# Nanobody swaps against an Alcaligenaceae DUF2946 family protein

Target, a DUF2946 family protein from Alcaligenaceae: MDENVLAAMARWPDVPHAHGWLSLDARGRLRLHPDGDSAQGGAGEPITHAGMLDFLHRHYTHDERGAWYVQNGPQRAYVRLDAAPYILRRGADGKGLWTHTGLRVAQVSRWILDDDGHVYACTEHGPGRIEDRELASLLPDLRDAQGLSLLDAMEGTAGPGPWQLGGGPDAPAPLQHRAAQDIPQALGFLRQTTP

Starting nanobody, numbered sequentially along the chain: QVQLQESGGGLVQAGGSLRLSCAASGIKYPIFAVAWYRQTPGKQRERIAIIIGKRIIAYVDSVKGRFTISRDDAKNTMYLQMNSLIPEDTAVYYCNLQTSENDEFEQFWGRGTQVTVSS

Predicted starting complex, target first:
């Protein structure tokens, strides 16, 4: 049991919607902010206790605005998102696609490359970002409009797009391109919330 | 109108190196991908290296470890560093640029530059 998390939870205000205590970093690690000050941009402290993480992951969801929170009894503890609501990785065998919360991603309706080089997916669980260390694992599954790998494309038949990405979900999906600042609106989530 | 101009080709002995450059002008929309292709006489043009976005880079097996694609956004110039050249690398090399606006993709080609690797 993570005594730091339990002590911090005892200090949470008794309000329906709590802000400032949790964040999710770009590597999929939930982090605690013991002074309730996550809005100030600090890194926070990693939550490492497996039982606590299992609880937090199982109660992780979002409201109608696209703001993500952990349901803790009657209270919503909102999470500052450094990248996206889900952080996506390959499975331990190098196959499939999984959320940081342990859910298998079977369906992606679209992929989005942003101007900073990050790759996002619209999954059946909600929006996610591929962890940067996993980006190279996606290259073999990137296809042109004819379904050919970028490196196997033939002359005159390989167009600029539409591009597709697969190799984890059950079927490939279109790859779109957006400015980095447009990603939260395009995928319908909020990185930062205020009371 | 986007224009692409390759340079840096020529004759080189096997084992040697060349650096190809591709200067781009007239770019109006965000760059999705940059690539190098090559074509030998009587054969189809082949994509040998590509950058997608800024950090997704791939090479065909025949050039992996020997060739390096890069870009310099300040100069709007793309590069192909070719090391450990072999006679089979003899080809016309073309740069290719792909832009994207609202998921509408457009591609542009350079005129090509000849690389000849002597044995």
């Amino acid at each position: 049991m993570d005594e730091n998390v339990l002590a911090a939870m005892a200090r949470w205000p008794d309000v329906p919607h709590a802000h400032g205590w949790l964040s999710l970093d770009a590597r999929g690690r939930l982090r605690l902010h013991p002074d309730g000050d996550s809005a100030q941009g600090g890194a926070g402290e990693p939550i490492t206790h497996a039982g606590m993480l299992d609880f937090l992951h199982r109660h992780y969801t979002h409201d109608e605005r696209g703001a993500w929170y952990v349901q803790n009894g009657p209270q919503r503890a909102y999470v500052r998102l450094d990248a996206a609501p889900y952080i996506l990785r390959r499975g331990a065998d190098g196959k499939g696609l999984w959320t940081h919360t342990g859910l298998r991603v079977a369906q992606v309706s679209r992929w989005i490359l942003d101007d900073d080089g990050h790759v996002y997916a619209c999954t059946e669980h909600g929006p996610g970002r591929i962890e940067d260390r996993e980006l190279a694992s996606l290259l073999p599954d990137l296809r042109d409009a004819q379904g050919l790998s970028l490196l196997d494309a033939m002359e005159g038949t390989a167009g600029p797009g539409p591009w597709q990405l697969g190799g984890g979900p059950d079927a490939p999906a279109p790859l779109q391109h957006r400015a980095a600042q447009d990603i939260p609106q395009a995928l319908g989530f909020l990185r930062q919330t205020t009371p | 109108q986007v224009q692409l101009q390759e340079s840096g080709g020529g004759l080189v002995q096997a084992g040697g190196s060349l650096r190809l450059s591709c200067a781009a002008s007239g770019i109006k929309y965000p760059i999705f991908a940059v690539a190098w292709y090559r074509q030998t006489p009587g054969k189809q043009r082949e994509r040998i290296a590509i950058i997608i976005g800024k950090r997704i880079i791939a090479y065909v097996d025949s050039v992996k470890g020997r060739f390096t694609i890069s870009r310099d956004d300040a100069k709007n110039t793309m590069y192909l560093q070719m090391n450990s050249l072999i006679p089979e690398d003899t080809a016309v090399y073309y740069c290719n640029l792909q832009t994207s606006e609202n998921d509408e993709f457009e591609q542009f080609w350079g005129r090509g530059t000849q690389v000849t690797v002597s044995s």

All structures and outcomes here are computed predictions, untested by experiment.

## Step 1: I50P, R55F, Y59F

Do these swaps leave the binder's affinity intact? No, predicted affinity drops sharply, and the starting design remains the parent sequence.

In the binder's CDR2, I50 rests against target L150, R55 hydrogen-bonds to target H118 and forms a salt bridge with D132, and Y59 has no stable partner. The variant cannot be placed reliably. Phenylalanine cannot supply arginine's polar bonds, and proline may distort the backbone.

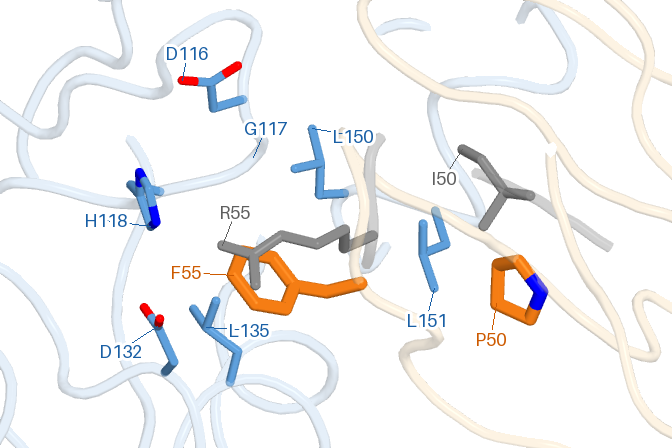
R55F and I50P near target H118, D132 and L150, with old side chains gray, new ones orange and target residues blue. Only one of the repeated predictions is pictured each time, with dashes for its possible hydrogen bonds; a bond that most other predictions lack is treated as absent in the text.

## Step 2: P30E, I57P, Y59L

Does this trio bring stronger binding than the parent sequence? No, modelled binding weakens greatly.

Binder P30 only grazes target H177, binder I57 grazes target L139, and binder Y59 makes no lasting contact. Such light contacts do not explain why no dependable pose emerges, though proline at 57 might disturb CDR2.

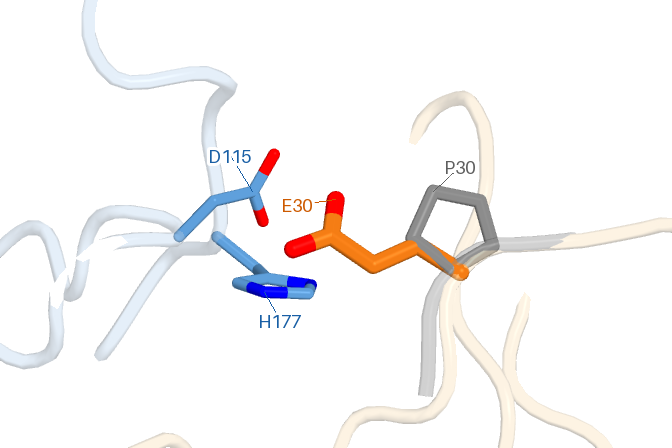
P30E overlaid on the parent's pose, near target D115 and H177.

## Step 3: F32K, F105H, E106Q

Are these swaps positive, negative or null for affinity? Strongly negative, the prediction says.

Binder F32 nestles among target L113, W163, L175 and H177. Binder F105 lies against target P160, G161 and W163, while its neighbor E106 just brushes P160. The variant has no clear placement, plausibly because charged or more polar side chains suit this greasy patch poorly.

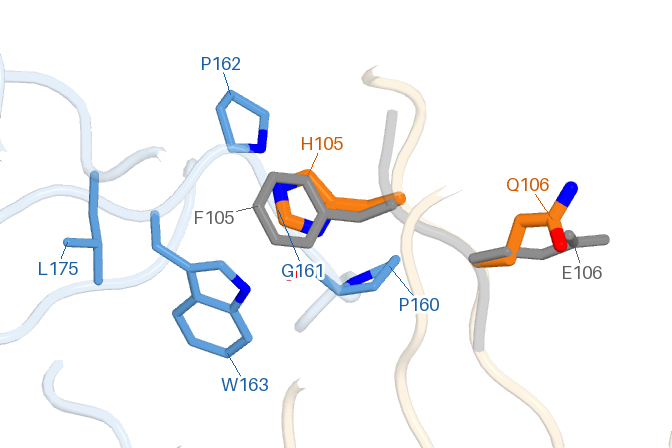
F105H and E106Q overlaid on the parent's pose, near target P160, G161 and W163.

## Step 4: I52V, I57T, Y59F

Does this variant outperform the parent sequence in binding? Yes, it is predicted to bind better, and all three swaps carry forward.

The smaller V52 keeps I52's contact with target L142 but gives up close packing on L150. Binder position 57 still grazes target L139, and 59 stays unengaged. Elsewhere, binder R45 gains a backbone hydrogen bond with target G156, and binder W109 meets target T157. The nanobody may seat itself better, but no single swap can take the credit.

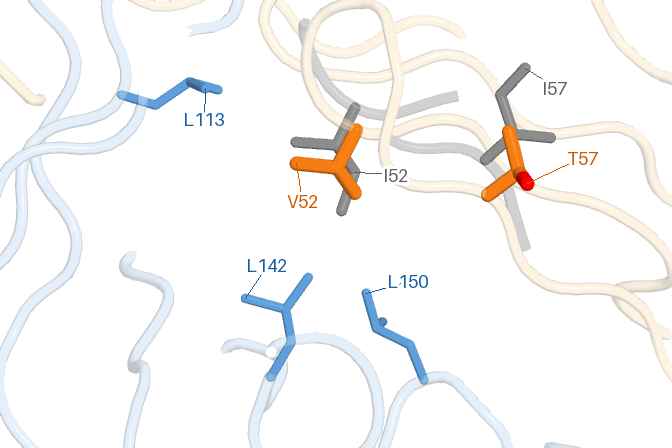
I52V and I57T with target L113, L142 and L150.

## Step 5: P30L, A33S, Q98R

Does affinity survive these swaps? Yes, computed affinity is about the same, so the parent sequence stays.

Binder L30 presses against target D115 and H177 through A179, where proline made only glancing contact, and binder S33 brushes target M154. Binder Q98 touched target P160 and hydrogen-bonded to W163; arginine instead bonds to the backbone of M154 and G156. The pose shifts and binder F32 loses target W163, so gains and losses may cancel.

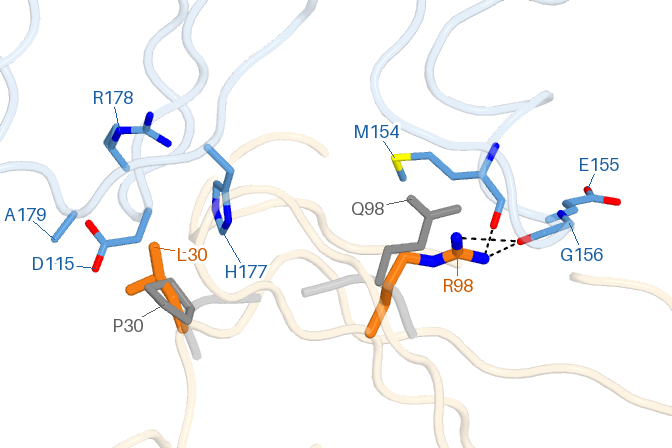
Q98R and P30L with target M154, G156 and H177 through A179.

## Step 6: F32Y, D103L, F105Y

Do these swaps strengthen binding? No, predicted binding is far weaker, with no trustworthy pose.

Binder D103 touches target Q176, hydrogen-bonds to the H177 backbone and pairs with the charge of R178. Leucine's side chain can make neither bond. The tyrosines add hydroxyls where binder F32 meets target L113 and W163 and binder F105 meets target P160 through P162. Any of the three could be responsible.

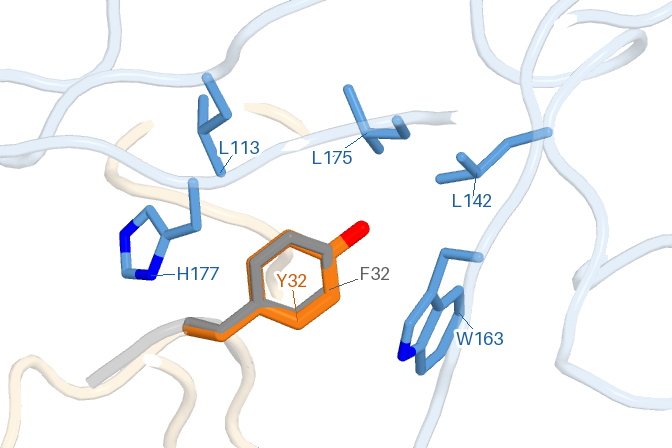
F32Y overlaid on the parent's pose, among target L113, W163, L175 and H177.

## Step 7: Y29G, P30L, Q98R

How does this set rate for affinity: positive, negative or null? Positive, by prediction, and the variant becomes the parent sequence.

Binder L30 lies against target H177, R178 and A179, replacing proline's faint touch. Binder R98 trades glutamine's contacts with target P160 and W163 for packing on L150 and hydrogen bonds to the A158 and G159 backbone, a natural use of arginine's reach. Binder K54 also gains a salt bridge with target D116.

P30L and Q98R brought no gain alongside A33S, so context seems to matter. Binder position 29 has no steady contact before or after, but glycine might let CDR1 settle differently.

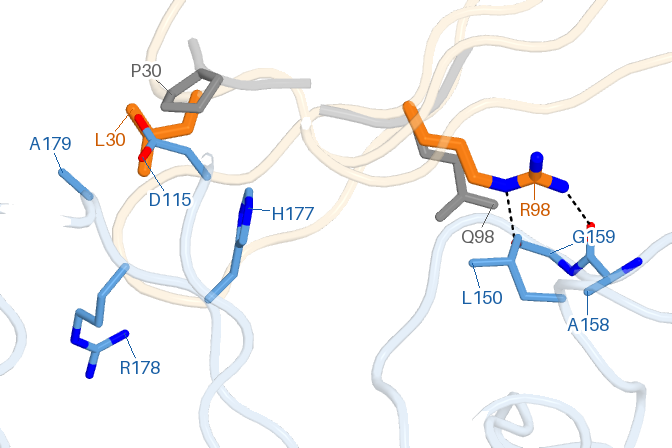
Q98R and P30L with target L150, A158, G159 and H177 through A179.

## Step 8: L30V, K54L, Q107L

Is it fair to say this variant outbinds the parent sequence? No, it is modelled to underperform badly.

No reliable pose is found. K54L removes the charge that pairs with target D116, valine has less reach than binder L30 toward target H177 through A179, and Q107L alters a contact with target P160. Their separate costs are unknown.

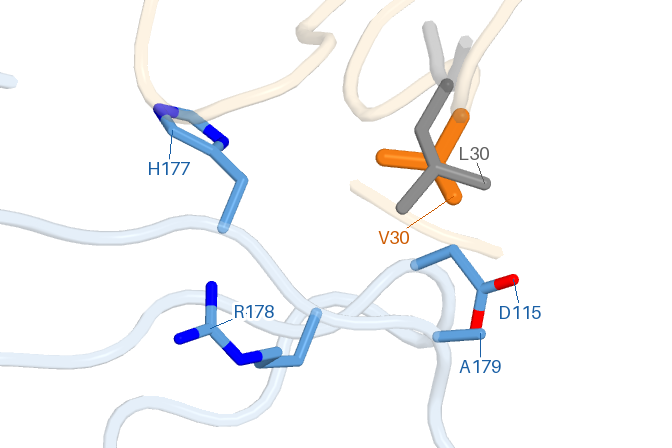
L30V near target H177, R178 and A179.

## Step 9: A33S, T57I, E104V

Is affinity intact after these swaps? Yes, it is predicted to be roughly unchanged, and none is kept.

None of the three positions had a steady contact, and only S33 gains one, lightly, with target M154. Binder F32, V52 and R98 also engage M154, perhaps offsetting the loss of binder contacts from Y37, I50 and R55 to target T157, L150 and D132, respectively.

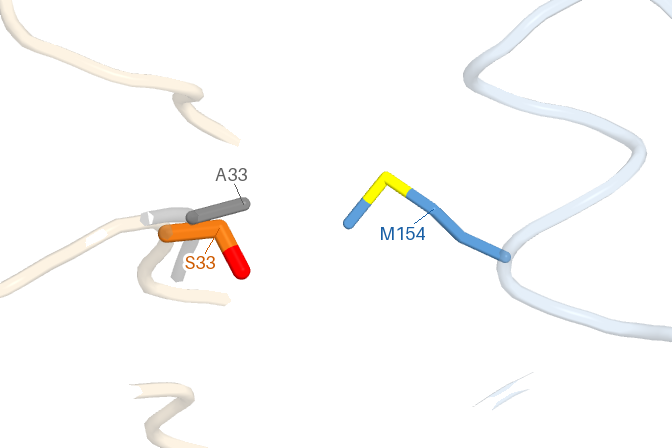
A33S beside target M154.

## Step 10: K28T, A33S, F59Y

Does this combination yield stronger binding? No, computed binding about matches the parent sequence, which stays.

Binder positions 28 and 59 remain unengaged, and S33 again skims target M154. Binder R47 gains a salt bridge with target E155, while binder R55 loses its hydrogen bond to target H118. This looks like another even trade.

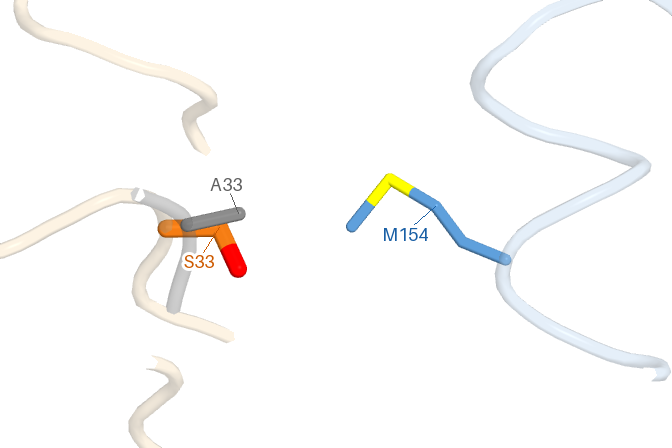
A33S with target M154.

## Step 11: A33S, F59Y, E104V

Is the effect on affinity positive, negative or null? Most likely null, as modelled, so the swaps are left behind.

Binder positions 59 and 104 still have no steady partner. Every variant with A33S draws binder F32 against target M154, suggesting that serine rearranges contacts without a net benefit.

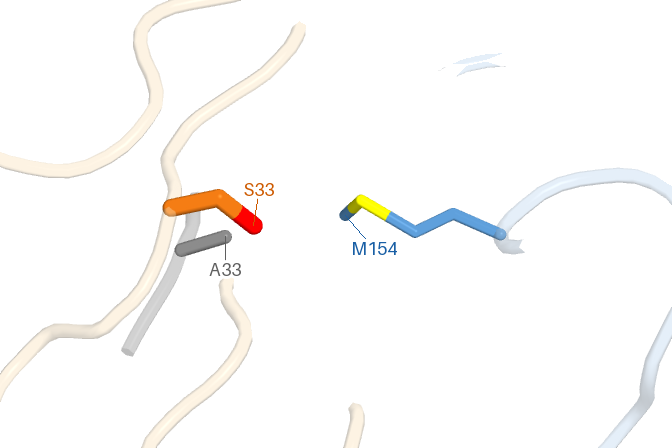
A33S next to target M154.

## Step 12: L30P, F32L, I50V

Does this variant beat the parent sequence at binding? No, it is predicted to fall far short.

All three swaps shrink packing side chains: binder L30 against target H177 through A179, F32 in the patch around target W163, and I50 against target L150. The variant has no convincing pose, which suggests that these sites need size and shape as well as hydrophobicity.

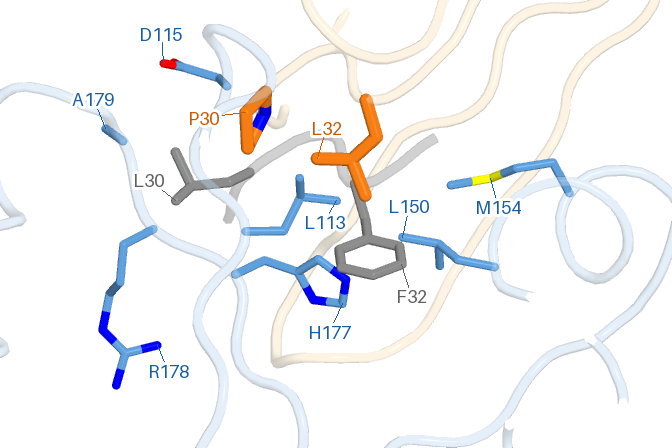
F32L and L30P with target L113, L150 and H177 through A179.

## Step 13: F32K, R55H, R98I

Do these swaps preserve affinity? No, expected affinity falls steeply, and the placement is uncertain.

Lysine brings charge to binder F32's nonpolar site. Histidine, shorter and mostly neutral, probably cannot replace binder R55's bonds to target H118 and D132. Isoleucine's side chain lacks the donors binder R98 offers the backbone of target A158 and G159.

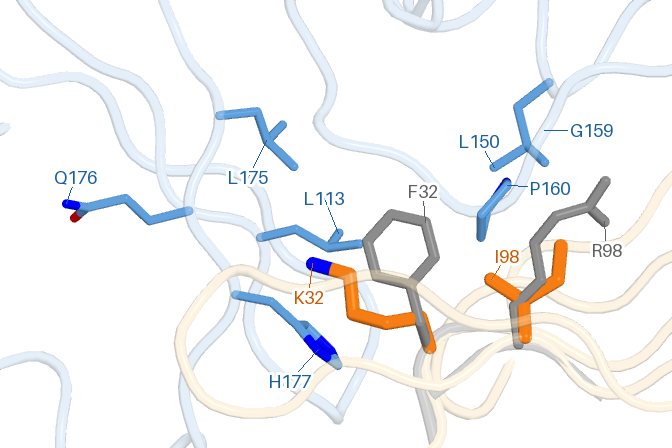
F32K and R98I overlaid on the parent's pose, near target L113, L150, G159 and H177.

## Step 14: F32L, I50K, S100D

Does tighter binding result from this trio? No, modelled binding is much weaker, with no settled pose.

The binder loses its F32 ring and gains a charge where I50 met target L150. Binder S100 hydrogen-bonds to target H177, and aspartate there might repel binder D103, which bonds to the same residue. Each is a plausible cost.

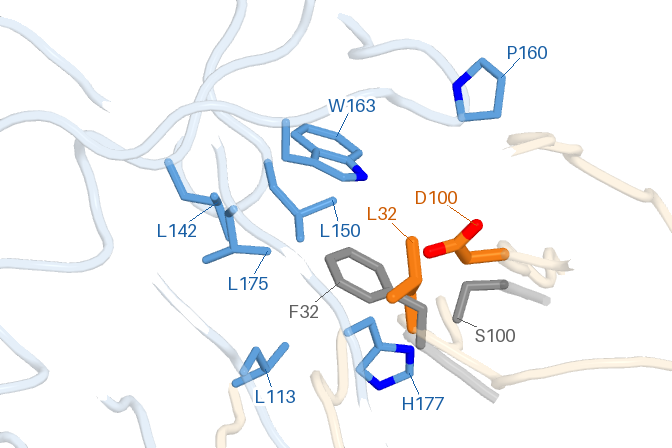
F32L and S100D overlaid on the parent's pose, near target L113, W163, L175 and H177.

## Step 15: I31L, I50R, D103T

Do these swaps rate as positive, negative or null for affinity? Heavily negative, according to the prediction.

The variant cannot be positioned with confidence. Binder I31 only skims target H177, so the likelier causes are arginine's charge beside target L150 and the loss of binder D103's salt bridge with target R178.

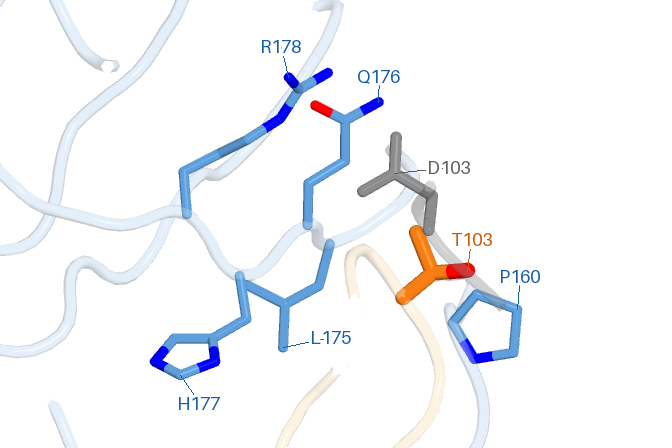
D103T near target Q176, H177 and R178.

## Step 16: I50E, G53A, F105M

Is this variant a stronger binder than the parent sequence? No, its computed binding is far poorer.

Binder E50 merely brushes target L151, whereas isoleucine rested on L150. Binder M105 grazes target A158 and G159, abandoning phenylalanine's broad contact with P160 through W163 and H177. Binder A53 moves closer against target D115, but binder F32 loses target W163. Lost hydrophobic packing probably dominates.

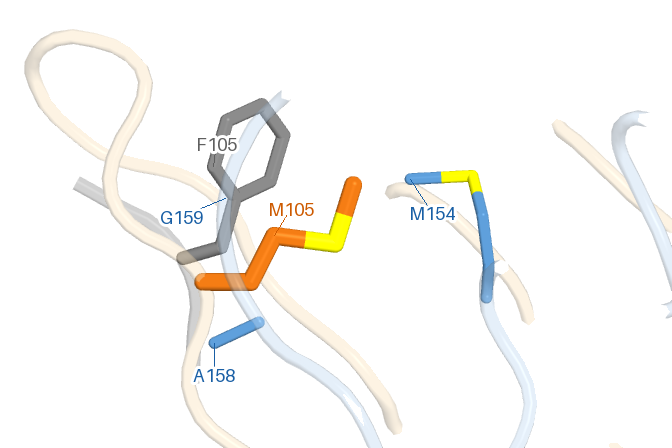
F105M near target M154, A158 and G159, with the parent overlaid on the new pose.

## Step 17: V52W, G53Y, E106I

Does the binder keep its affinity through these swaps? No, predicted affinity plunges.

Binder V52 and G53 lightly touch the surface around target G117, and binder E106 grazes target P160. No credible pose emerges, possibly because two large rings do not fit where small residues sat.

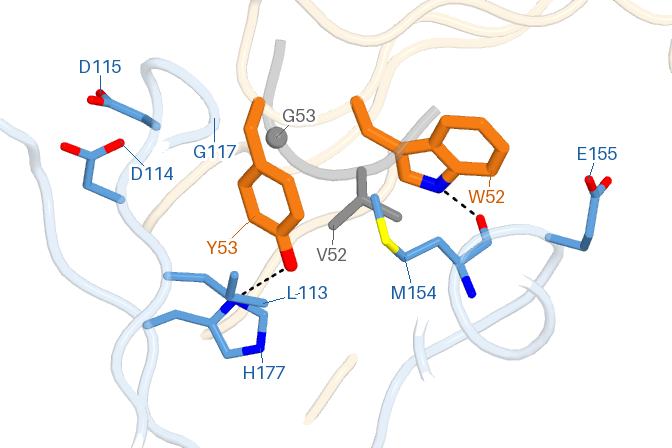
G53Y and V52W near target L113, D115, G117 and M154.

## What this target wants from a binder

The best design comes from step 7 and carries Y29G, P30L, I52V, I57T, Y59F and Q98R. It is predicted to bind far better than the start, with a confidently modelled interface.

Its sequence: QVQLQESGGGLVQAGGSLRLSCAASGIKGLIFAVAWYRQTPGKQRERIAIIVGKRITAFVDSVKGRFTISRDDAKNTMYLQMNSLIPEDTAVYYCNLRTSENDEFEQFWGRGTQVTVSS

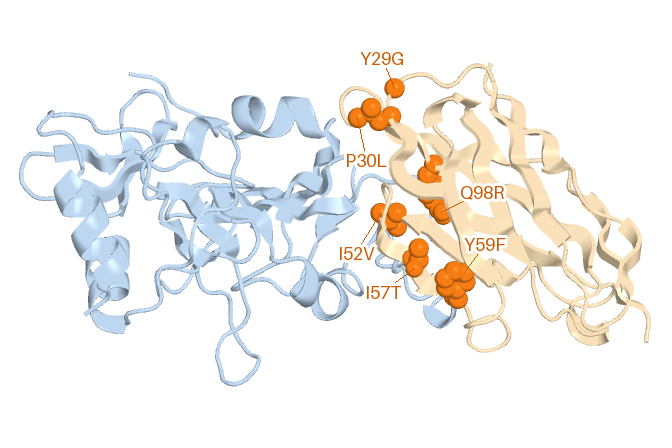
The final complex, with the target pale blue, the binder pale orange and side chains that differ from the start as orange spheres.

The predictions favor a hydrophobic center: binder F32 against target L113, W163 and L175, binder F105 along target P160 through W163, and binder I50 on target L150. Leucine at binder position 30 extends the packing to target H177 through A179.

Around that center, they favor matched polar groups: binder K54 and R55 opposite target D116 and D132, binder D103 opposite target R178, binder S100 at target H177, and binder R98 reaching the target's loop backbone.

Because the swaps came in groups, individual preferences are inferred. The predictions disfavor variants that replace either phenylalanine, put charge at binder position 50, remove salt-bridging side chains, or add proline or bulky rings to CDR2's contact positions. They tolerate the swaps tried at binder positions 28, 33 and 104, without gain.